# Reading a nanobody interface, mutation by mutation

The target is a response regulator transcription factor from Chloroflexota, possibly a single domain of it: MTHLRIMLVDDHEVVRLGLKSLLERHAGFEVVAEAAAAVEAVQKADEYRPDIILMDIRLAGGNGIEATEAITTRLPDTKIVMLTSYAEDELLFSAIRAGAVGYVLKQIGSTELIRAIEAASKGEATLDPSLTQRVFNEVRRSIQNEEKAAFTDLTPQEMQVLALIAEGKTNREIAEALFLSEGTVRNYVSSVLSKLGVSNRAEAAAYAVQHHLKDYL

The starting binder is a 124-residue nanobody: QVQLVESGGGLVQAGGSLRLSCAASGRTFSLKAMGWFRQAPGKEREFVAAIRLSDGSTYYADSVKGRFTISRDNAKNTVYLQMNSLKPEDTAVYYCAASLLSAGVEYEVVYSYWGQGTQVTVSS

The predicted pose of the binder on its target:
Amino acid sequence: MTHLRIMLVDDHEVVRLGLKSLLERHAGFEVVAEAAAAVEAVQKADEYRPDIILMDIRLAGGNGIEATEAITTRLPDTKIVMLTSYAEDELLFSAIRAGAVGYVLKQIGSTELIRAIEAASKGEATLDPSLTQRVFNEVRRSIQNEEKAAFTDLTPQEMQVLALIAEGKTNREIAEALFLSEGTVRNYVSSVLSKLGVSNRAEAAAYAVQHHLKDYL
Amino acid sequence: QVQLVESGGGLVQAGGSLRLSCAASGRTFSLKAMGWFRQAPGKEREFVAAIRLSDGSTYYADSVKGRFTISRDNAKNTVYLQMNSLKPEDTAVYYCAASLLSAGVEYEVVYSYWGQGTQVTVSS
């Protein structure tokens, strides 16, 4: 007989009580811990070492994804299934990238919940076919966004300023190209250097080339 | 995976200053906070300071407020701890740590990655 130790994470007590009541009617399941916040979830996962965590994808402050990644990093044998209010939640891909093995709706019936937990215990994904295409599309978009992460802190105008720095333009030439004053350009250059964490224009130009800035203009 | 390497430790007289550095390498884009902990011989490891990487907010243990300053250099994935007005009770191995959570930065349990530690010794 398989015995699964389950932890519930949701900032709404009524959700936890409902899930606990449903799960504890199954002889193979034991609810060993509950948490209402991400830090508490990490602490109790470390202490109780559950087999399965049902994790609210939208914990207060949006920290369910962070908690998922932290827990899967520390406890690779623990399987995390996300709880969501609707099937089209935009955060689902972030949760899967953080290590979640699937999701269930908070309104799920007992049969479907038991089946999802049993599949999760084996490391099996619980995604329907309509989400498979969305997963592929989001993986492609995520690859493009990772390449753009090098410039995430820059505004569109700051991106244009950096591009001209990489071409070897002076502040006067940048001002002419962008129809700005030299004083304004000086401020943009200072902001770009600060946001990239580099000391001078040569380092900024090297950074832009190294991270393929022109592919994002 | 993330690797953390501390540097800048050493021997210093009471009242002096040291600057510790922690360089992060690997999958650093997933990090949400970085911080420093310390462990004196025979004592539990304790929180010293942290910085949240999203907004630059800083956090300090009461014992070091006003004397220590944490800062970061995003281009080098490096975090610094400037330690001024050092006291003999600051003697410890100082560990850099990195967290995948943006909350609870003062709690050791939220930190997934740790450096090897650097010794700081403050002589009287």
């Amino acid at each position: 007989m398989t015995h699964l130790r389950i932890m519930l994470v949701d900032d709404h007590e009524v959700v936890r009580l409902g899930l606990k009541s449903l799960l504890e009617r199954h002889a193979g399941f034991e609810v060993v811990a509950e948490a209402a916040a991400a830090v508490e979830a990490v602490q109790k996962a470390d202490e109780y070492r559950p087999d399965i965590i049902l994790m609210d994808i939208r914990l207060a402050g949006g920290n369910g994804i962070e908690a998922t990644e932290a827990i899967t990093t520390r406890l690779p044998d623990t399987k995390i299934v996300m709880l969501t209010s609707y099937a089209e939640d935009e955060l689902l891909f972030s949760a899967i990238r953080a290590g979640a093995v699937g999701y269930v709706l908070k309104q799920i019936g007992s049969t479907e919940l038991i089946r999802a937990i049993e599949a999760a215990s084996k490391g099996e994904a619980t995604l329907d076919p309509s989400l498979t295409q969305r997963v592929f599309n989001e993986v492609r978009r995520s690859i493009q966004n990772e390449e753009k992460a090098a410039f995430t802190d820059l505004t569109p105008q700051e991106m244009q300023v950096l591009a001209l720095i990489a071409e070897g333009k002076t502040n006067r030439e940048i001002a002419e190209a962008l129809f700005l004053s030299e004083g304004t350009v000086r401020n943009y250059v200072s902001s770009v250097l600060s946001k990239l964490g580099v000391s001078n224009r040569a380092e900024a130009a090297a950074y832009a080339v190294q991270h393929h800035l022109k592919d994002y203009l | 995976q993330v690797q953390l390497v501390e540097s800048g430790g050493g021997l210093v007289q009471a009242g002096g200053s040291l600057r510790l550095s922690c360089a992060a390498s690997g999958r650093t884009f997933s990090l949400k906070a970085m911080g420093w902990f310390r462990q004196a011989p025979g004592k539990e490891r304790e929180f010293v300071a942290a910085i949240r990487l999203s907004d630059g907010s800083t956090y300090y243990a009461d014992s070091v407020k006003g004397r220590f300053t944490i800062s970061r250099d995003n281009a080098k994935n490096t975090v610094y701890l400037q330690m001024n007005s050092l006291k003999p009770e600051d003697t410890a191995v100082y560990y850099c740590a990195a967290s995948l959570l943006s909350a609870g930065v003062e709690y050791e349990v939220v930190y997934s990655y740790w450096g090897q530690g650097t010794q700081v010794t403050v002589s009287s």

The site comprises the target's helical residues A38, V39, V42, Q43, D46, E66, A67, E69, A70, T73 and R74, plus G61 and G62 in a loop. The nanobody approaches mainly through CDR3, with help from CDR1. Numbering runs sequentially along each chain and follows no antibody scheme.

All structures and binding effects here are computed, not measured. Each variant is built on and compared with the template, the best design so far. Mutations are always in the binder.

## K32Y/S112D

Q: In CDR1, K32 rests against the target's E66. In CDR3, S112 grazes the target's A70, T73 and R74. What happens with tyrosine and aspartate in their places?

A: Predicted affinity is far lower, and the starting design remains the template. The variant has no reliable placement on the target. Losing a positive charge beside E66 may hurt, but either mutation could be responsible.

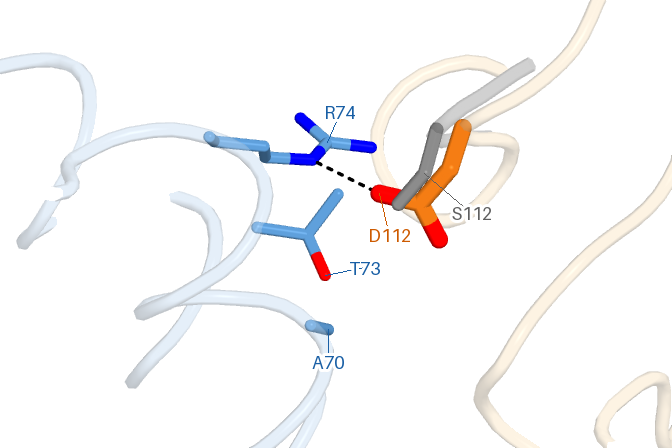
S112D beside A70, T73 and R74, with the old side chain gray, the new one orange and target residues blue, as in all close-ups. Dashes in these pictures mark polar contacts in a single prediction; the discussion ignores those that don't recur across predictions.

## L100F/Y107I

Q: In CDR3, L100 lies against the target's E69, A70 and T73, while Y107 brushes its V39 and Q43. How do phenylalanine and isoleucine compare?

A: The variant is predicted to bind more tightly and becomes the template. Both new residues keep their predecessors' partners, and the binder's V109 gains contact with the target's R74. The ring may cover the helix well, though the credit cannot be divided.

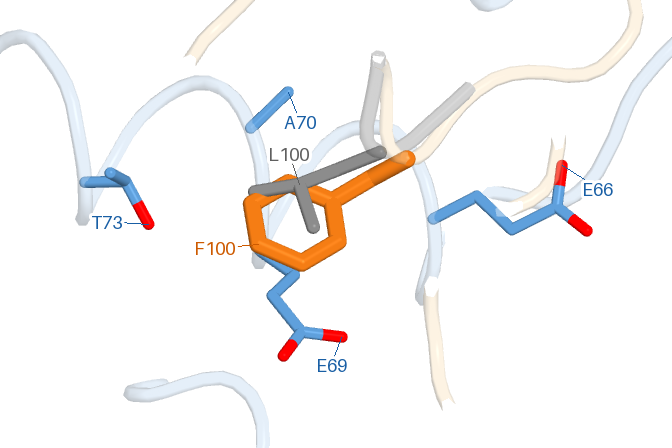
L100F with target residues E66, E69, A70 and T73.

## R27V/F29D/S30N

Q: In CDR1, R27 sits near the target's like-charged R97, F29 skims that same arginine, and S30 hydrogen-bonds to the target's E69. What does replacing all three do?

A: Computed binding is about the same, so the template stays. V27 and D29 make no lasting contact, while N30 keeps the bond to E69 and leans against it. Removing the apparent repulsion brings no net benefit in this combination.

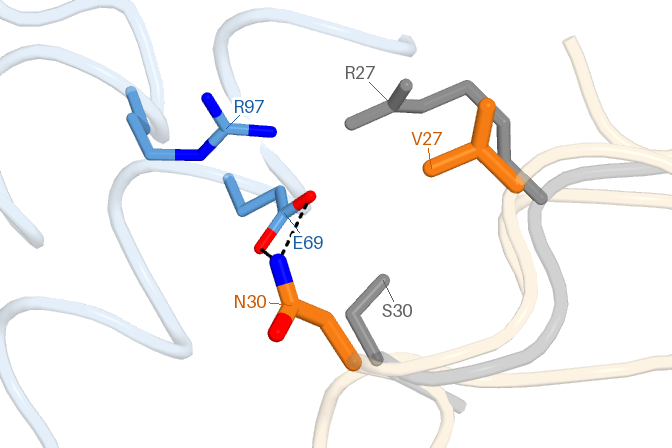
S30N and R27V with target residues E69 and R97.

## I107T/S112T

Q: I107 only brushes the target's V39 and Q43, and S112 its A70 and T73. What if both become threonine?

A: Predicted affinity is higher, and this is the new template. T107 just reaches Q43, while T112 settles against T73 and R74, plausibly helped by its extra methyl group. Elsewhere, the binder's L101 and S102 gain contacts with the target's E66, R27 leaves R97, and V109 stops resting against D46 and R74. The gain may reflect this wider adjustment.

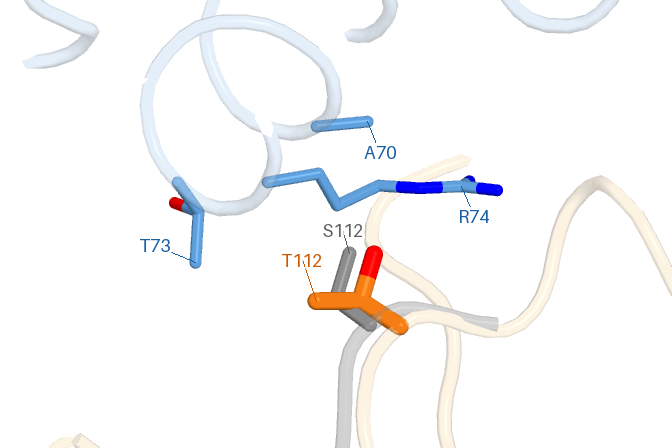
S112T with target residues A70, T73 and R74.

## T107D/T112F

Q: T107 lightly meets the target's Q43, and T112 sits against its T73 and R74. How do an acid and an aromatic ring fare?

A: Computed binding goes down sharply, leaving the template unchanged. No dependable pose emerges. Phenylalanine may be too bulky at 112, although D107 could also contribute.

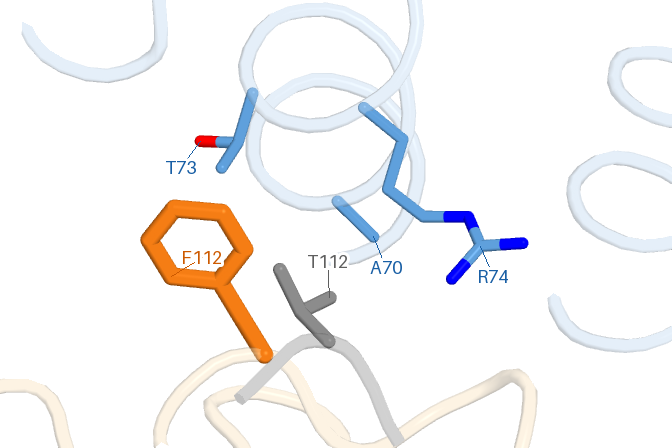
T112F with target residues A70, T73 and R74.

## A103V/Y111S

Q: In CDR3, A103 grazes the target's V39 and G61, and Y111 now only skims its R74. What follows from enlarging the first and shrinking the second?

A: The variant is predicted to bind much more weakly and is dropped. V103 still grazes V39, and S111 still skims R74. Such small contact changes do not explain the loss; the shape of CDR3 may be involved.

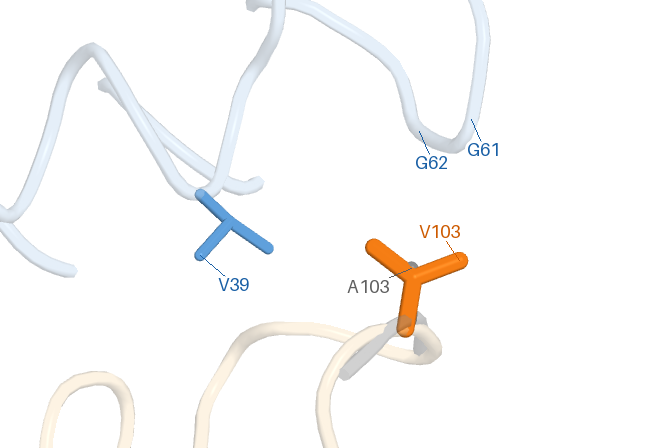
A103V near the target's V39, G61 and G62, with the old binder laid onto the new pose.

## S102I/G104S

Q: S102 hydrogen-bonds to the target's E66 through both backbone and side chain, while G104 lies lightly by its V39. What do isoleucine and serine do here?

A: Predicted affinity is far lower, so the template stands. The binder's position becomes uncertain. Isoleucine has no hydroxyl to offer E66, and replacing glycine may restrict the loop's turn.

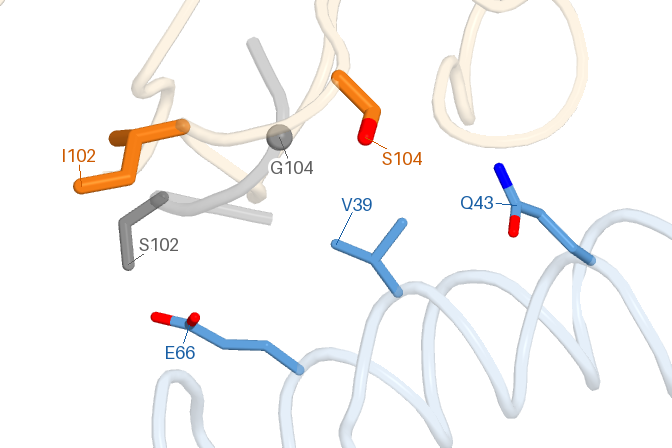
S102I and G104S with target residues V39, Q43 and E66.

## K32L/F100Y

Q: K32 contacts the target's E66, and F100 covers its E69, A70 and T73. What comes of removing the charge from one and adding a hydroxyl to the other?

A: Computed binding falls steeply, with no convincing pose, and the variant is set aside. As with K32Y, a positive charge beside E66 is lost. That suggests the lysine matters, though neither variant changes it alone.

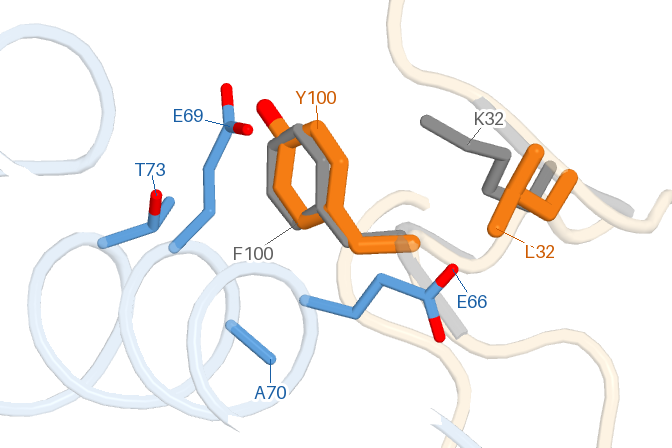
F100Y and K32L with target residues E66, E69, A70 and T73.

## F100L/A103E

Q: F100 lies across the target's E69, A70 and T73, and A103 just reaches its V39 and G61. What happens when leucine returns alongside a glutamate?

A: Predicted affinity is essentially unchanged, and the template is kept. L100 covers the same residues, E103 remains a glancing contact, and the binder's L101 loses touch with the target's E66. A ring at 100 appears dispensable here.

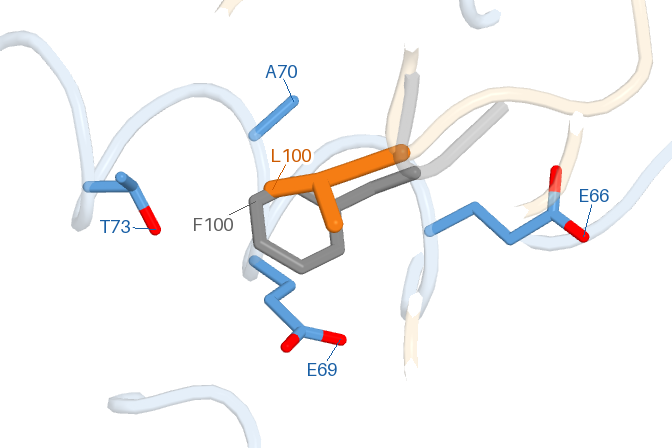
F100L with target residues E66, E69, A70 and T73.

## F100L/T112V

Q: F100 again gives up its place against the target's E69, A70 and T73 to leucine. What if T112, beside the target's T73 and R74, also becomes valine?

A: This variant is predicted to bind more weakly and is not retained. L100 loses T73, and V112 shifts toward A70 and T73, although the binder's V109 and Y111 gain contacts. Valine has threonine's shape without its hydroxyl, so the missing polar group is a plausible cause.

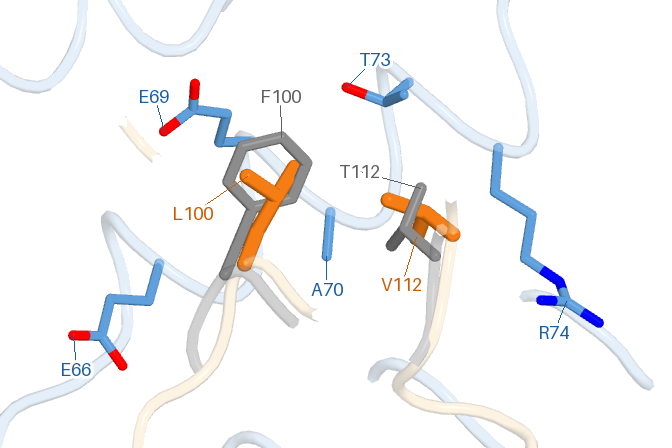
F100L and T112V with target residues E66, E69, A70, T73 and R74.

## L101S/V109T/T112Y

Q: L101 nestles among the target's A38, V39, V42 and E66. V109 touches the target's Q43 and bonds through its backbone to R74, while T112 meets T73 and R74. How do three hydroxyl-bearing replacements fare?

A: Computed binding goes down a long way, and the template holds. No trustworthy arrangement is found. Serine probably leaves the hydrophobic patch poorly filled, and tyrosine may crowd position 112.

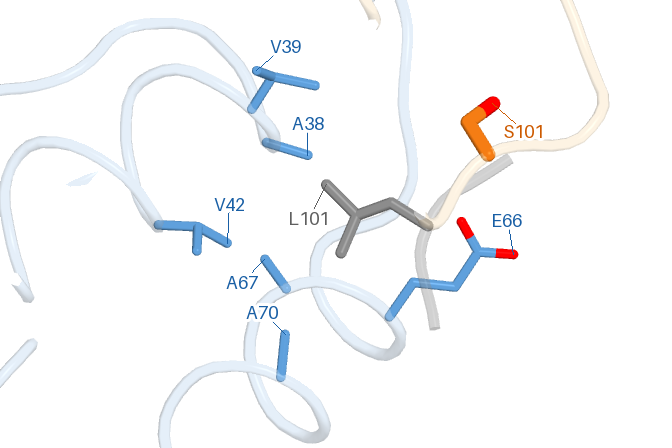
L101S with target residues A38, V39, V42, E66, A67 and A70.

## F100L/A103E/V109D

Q: F100 covers the target's E69, A70 and T73, A103 grazes its V39 and G61, and V109 contacts its Q43 and R74. What does combining F100L/A103E with an aspartate at 109 achieve?

A: The variant is predicted to bind more tightly and becomes the template. L100 keeps the same partners, while E103 now lies against G61 and hydrogen-bonds to the backbone of the target's G62. D109 leaves Q43 but keeps its backbone bond to R74. The binder's L101 gains the target's A70, and T112 hydrogen-bonds to R74.

Because F100L/A103E alone made little difference, V109D accounts for the gain in this background. Its negative charge may suit the neighborhood of R74, although no salt bridge appears.

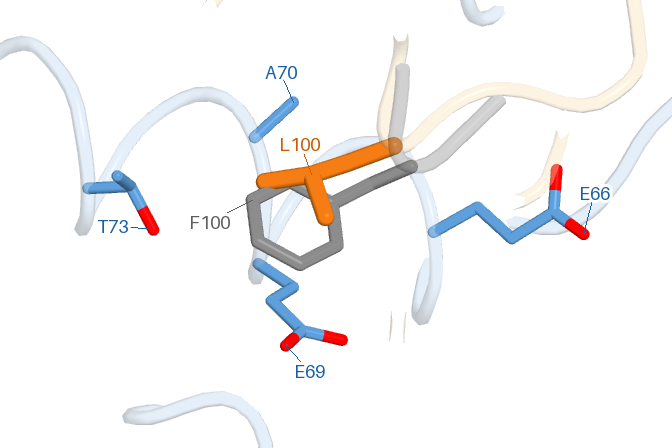
F100L with target residues E66, E69, A70 and T73.

## E103Q/T112S

Q: E103 engages the target's G61 and G62, and T112 hydrogen-bonds to its R74. What is the effect of two conservative substitutions?

A: Predicted affinity is lower, so neither is carried forward. Q103 bonds to the target's N63 instead, and S112 only brushes A70 and R74. Glutamate may accept the backbone hydrogen bond better, and threonine's methyl may help orient its hydroxyl.

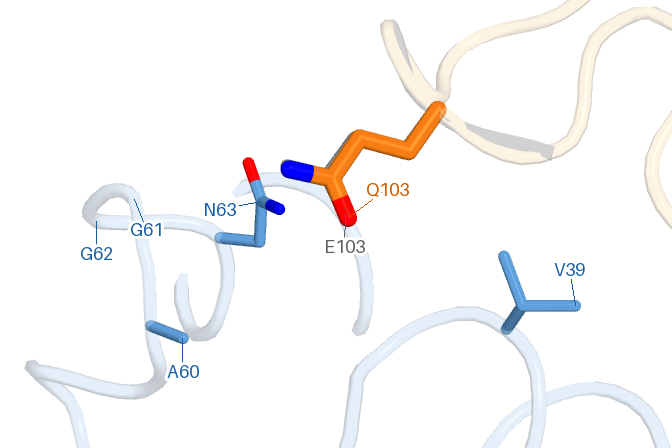
E103Q with target residues V39, A60, G61, G62 and N63.

## E103M/D109I/T112S

Q: E103 bonds to the target's G62, while D109's backbone and T112 bond to its R74. What if both acids turn hydrophobic and the threonine becomes serine?

A: Computed binding drops heavily, and the template remains. M103 merely skims V39 and N63, S112 grazes T73, and the binder's L101 loses the target's A70. I109 keeps the backbone bond and touches Q43, which seemingly cannot offset the lost polar contacts.

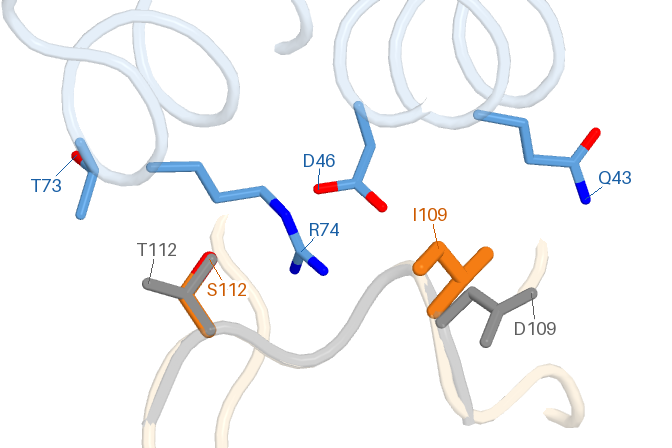
D109I and T112S near the target's Q43, D46, T73 and R74, with the old binder laid onto the new pose.

## L100I/S102R

Q: L100 rests on the target's E69, A70 and T73, and S102 hydrogen-bonds to its E66. How do isoleucine and a positively charged arginine compare?

A: The variant is predicted to bind far more weakly and is discarded. R102 forms a salt bridge with E66, but serine's hydrogen bonds disappear, I100 loses T73, and the binder's T112 no longer bonds to R74. A long side chain may displace the loop even while pairing charges.

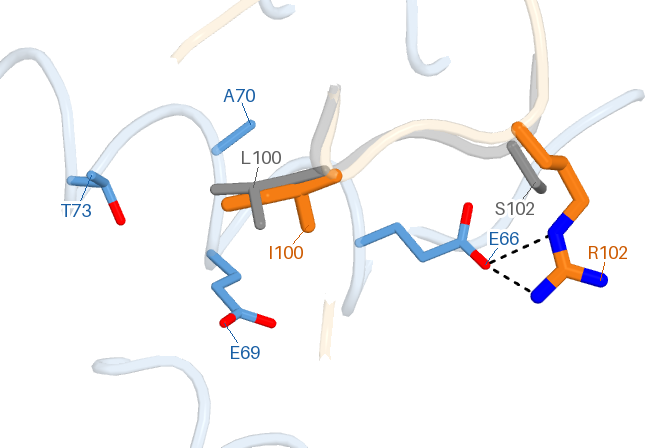
L100I and S102R with target residues E66, E69, A70 and T73.

## V110W/T112L

Q: V110 sits against the target's V39, and T112 hydrogen-bonds to its R74. What do larger hydrophobic side chains do?

A: Predicted affinity is much lower, and the template is unchanged. The complex has no well-defined pose. Leucine cannot make threonine's side-chain bond, and either replacement may cause crowding.

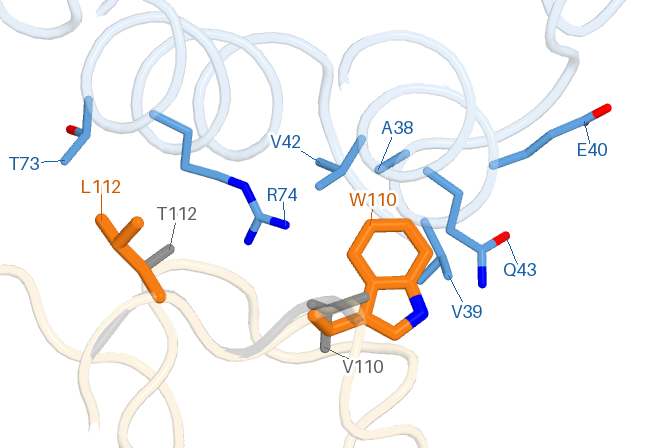
V110W and T112L near the target's V39, V42, Q43, T73 and R74, with the variant laid onto the earlier design's pose.

## What this target wants

The best design is the F100L/A103E/V109D variant, which differs from the start by A103E/Y107T/V109D/S112T: QVQLVESGGGLVQAGGSLRLSCAASGRTFSLKAMGWFRQAPGKEREFVAAIRLSDGSTYYADSVKGRFTISRDNAKNTVYLQMNSLKPEDTAVYYCAASLLSEGVETEDVYTYWGQGTQVTVSS

It is predicted to bind far more tightly than the starting nanobody, with moderate confidence in the modelled interface.

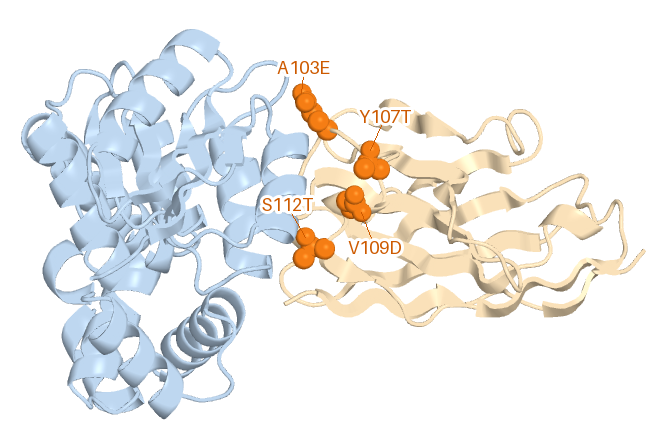
The whole final complex, with the target pale blue, the binder pale orange and side chains that differ from the start as orange spheres.

The predictions favor a hydrophobic center in CDR3: leucine or phenylalanine at 100 over the target's E69, A70 and T73, L101 in the patch around A38, V39 and V42, and V110 against V39.

Around that center, they favor well-placed polar groups. The binder's K32 and S102 meet the target's E66, and serine or asparagine at 30 bonds to E69. E103 reaches the backbone of G62, while D109 and T112 engage R74.

They disfavor bulky residues at 112, long or hydrophobic replacements for S102, and loss of K32 or L101. These cautions come from combined mutations, so the blame on any one position remains an inference.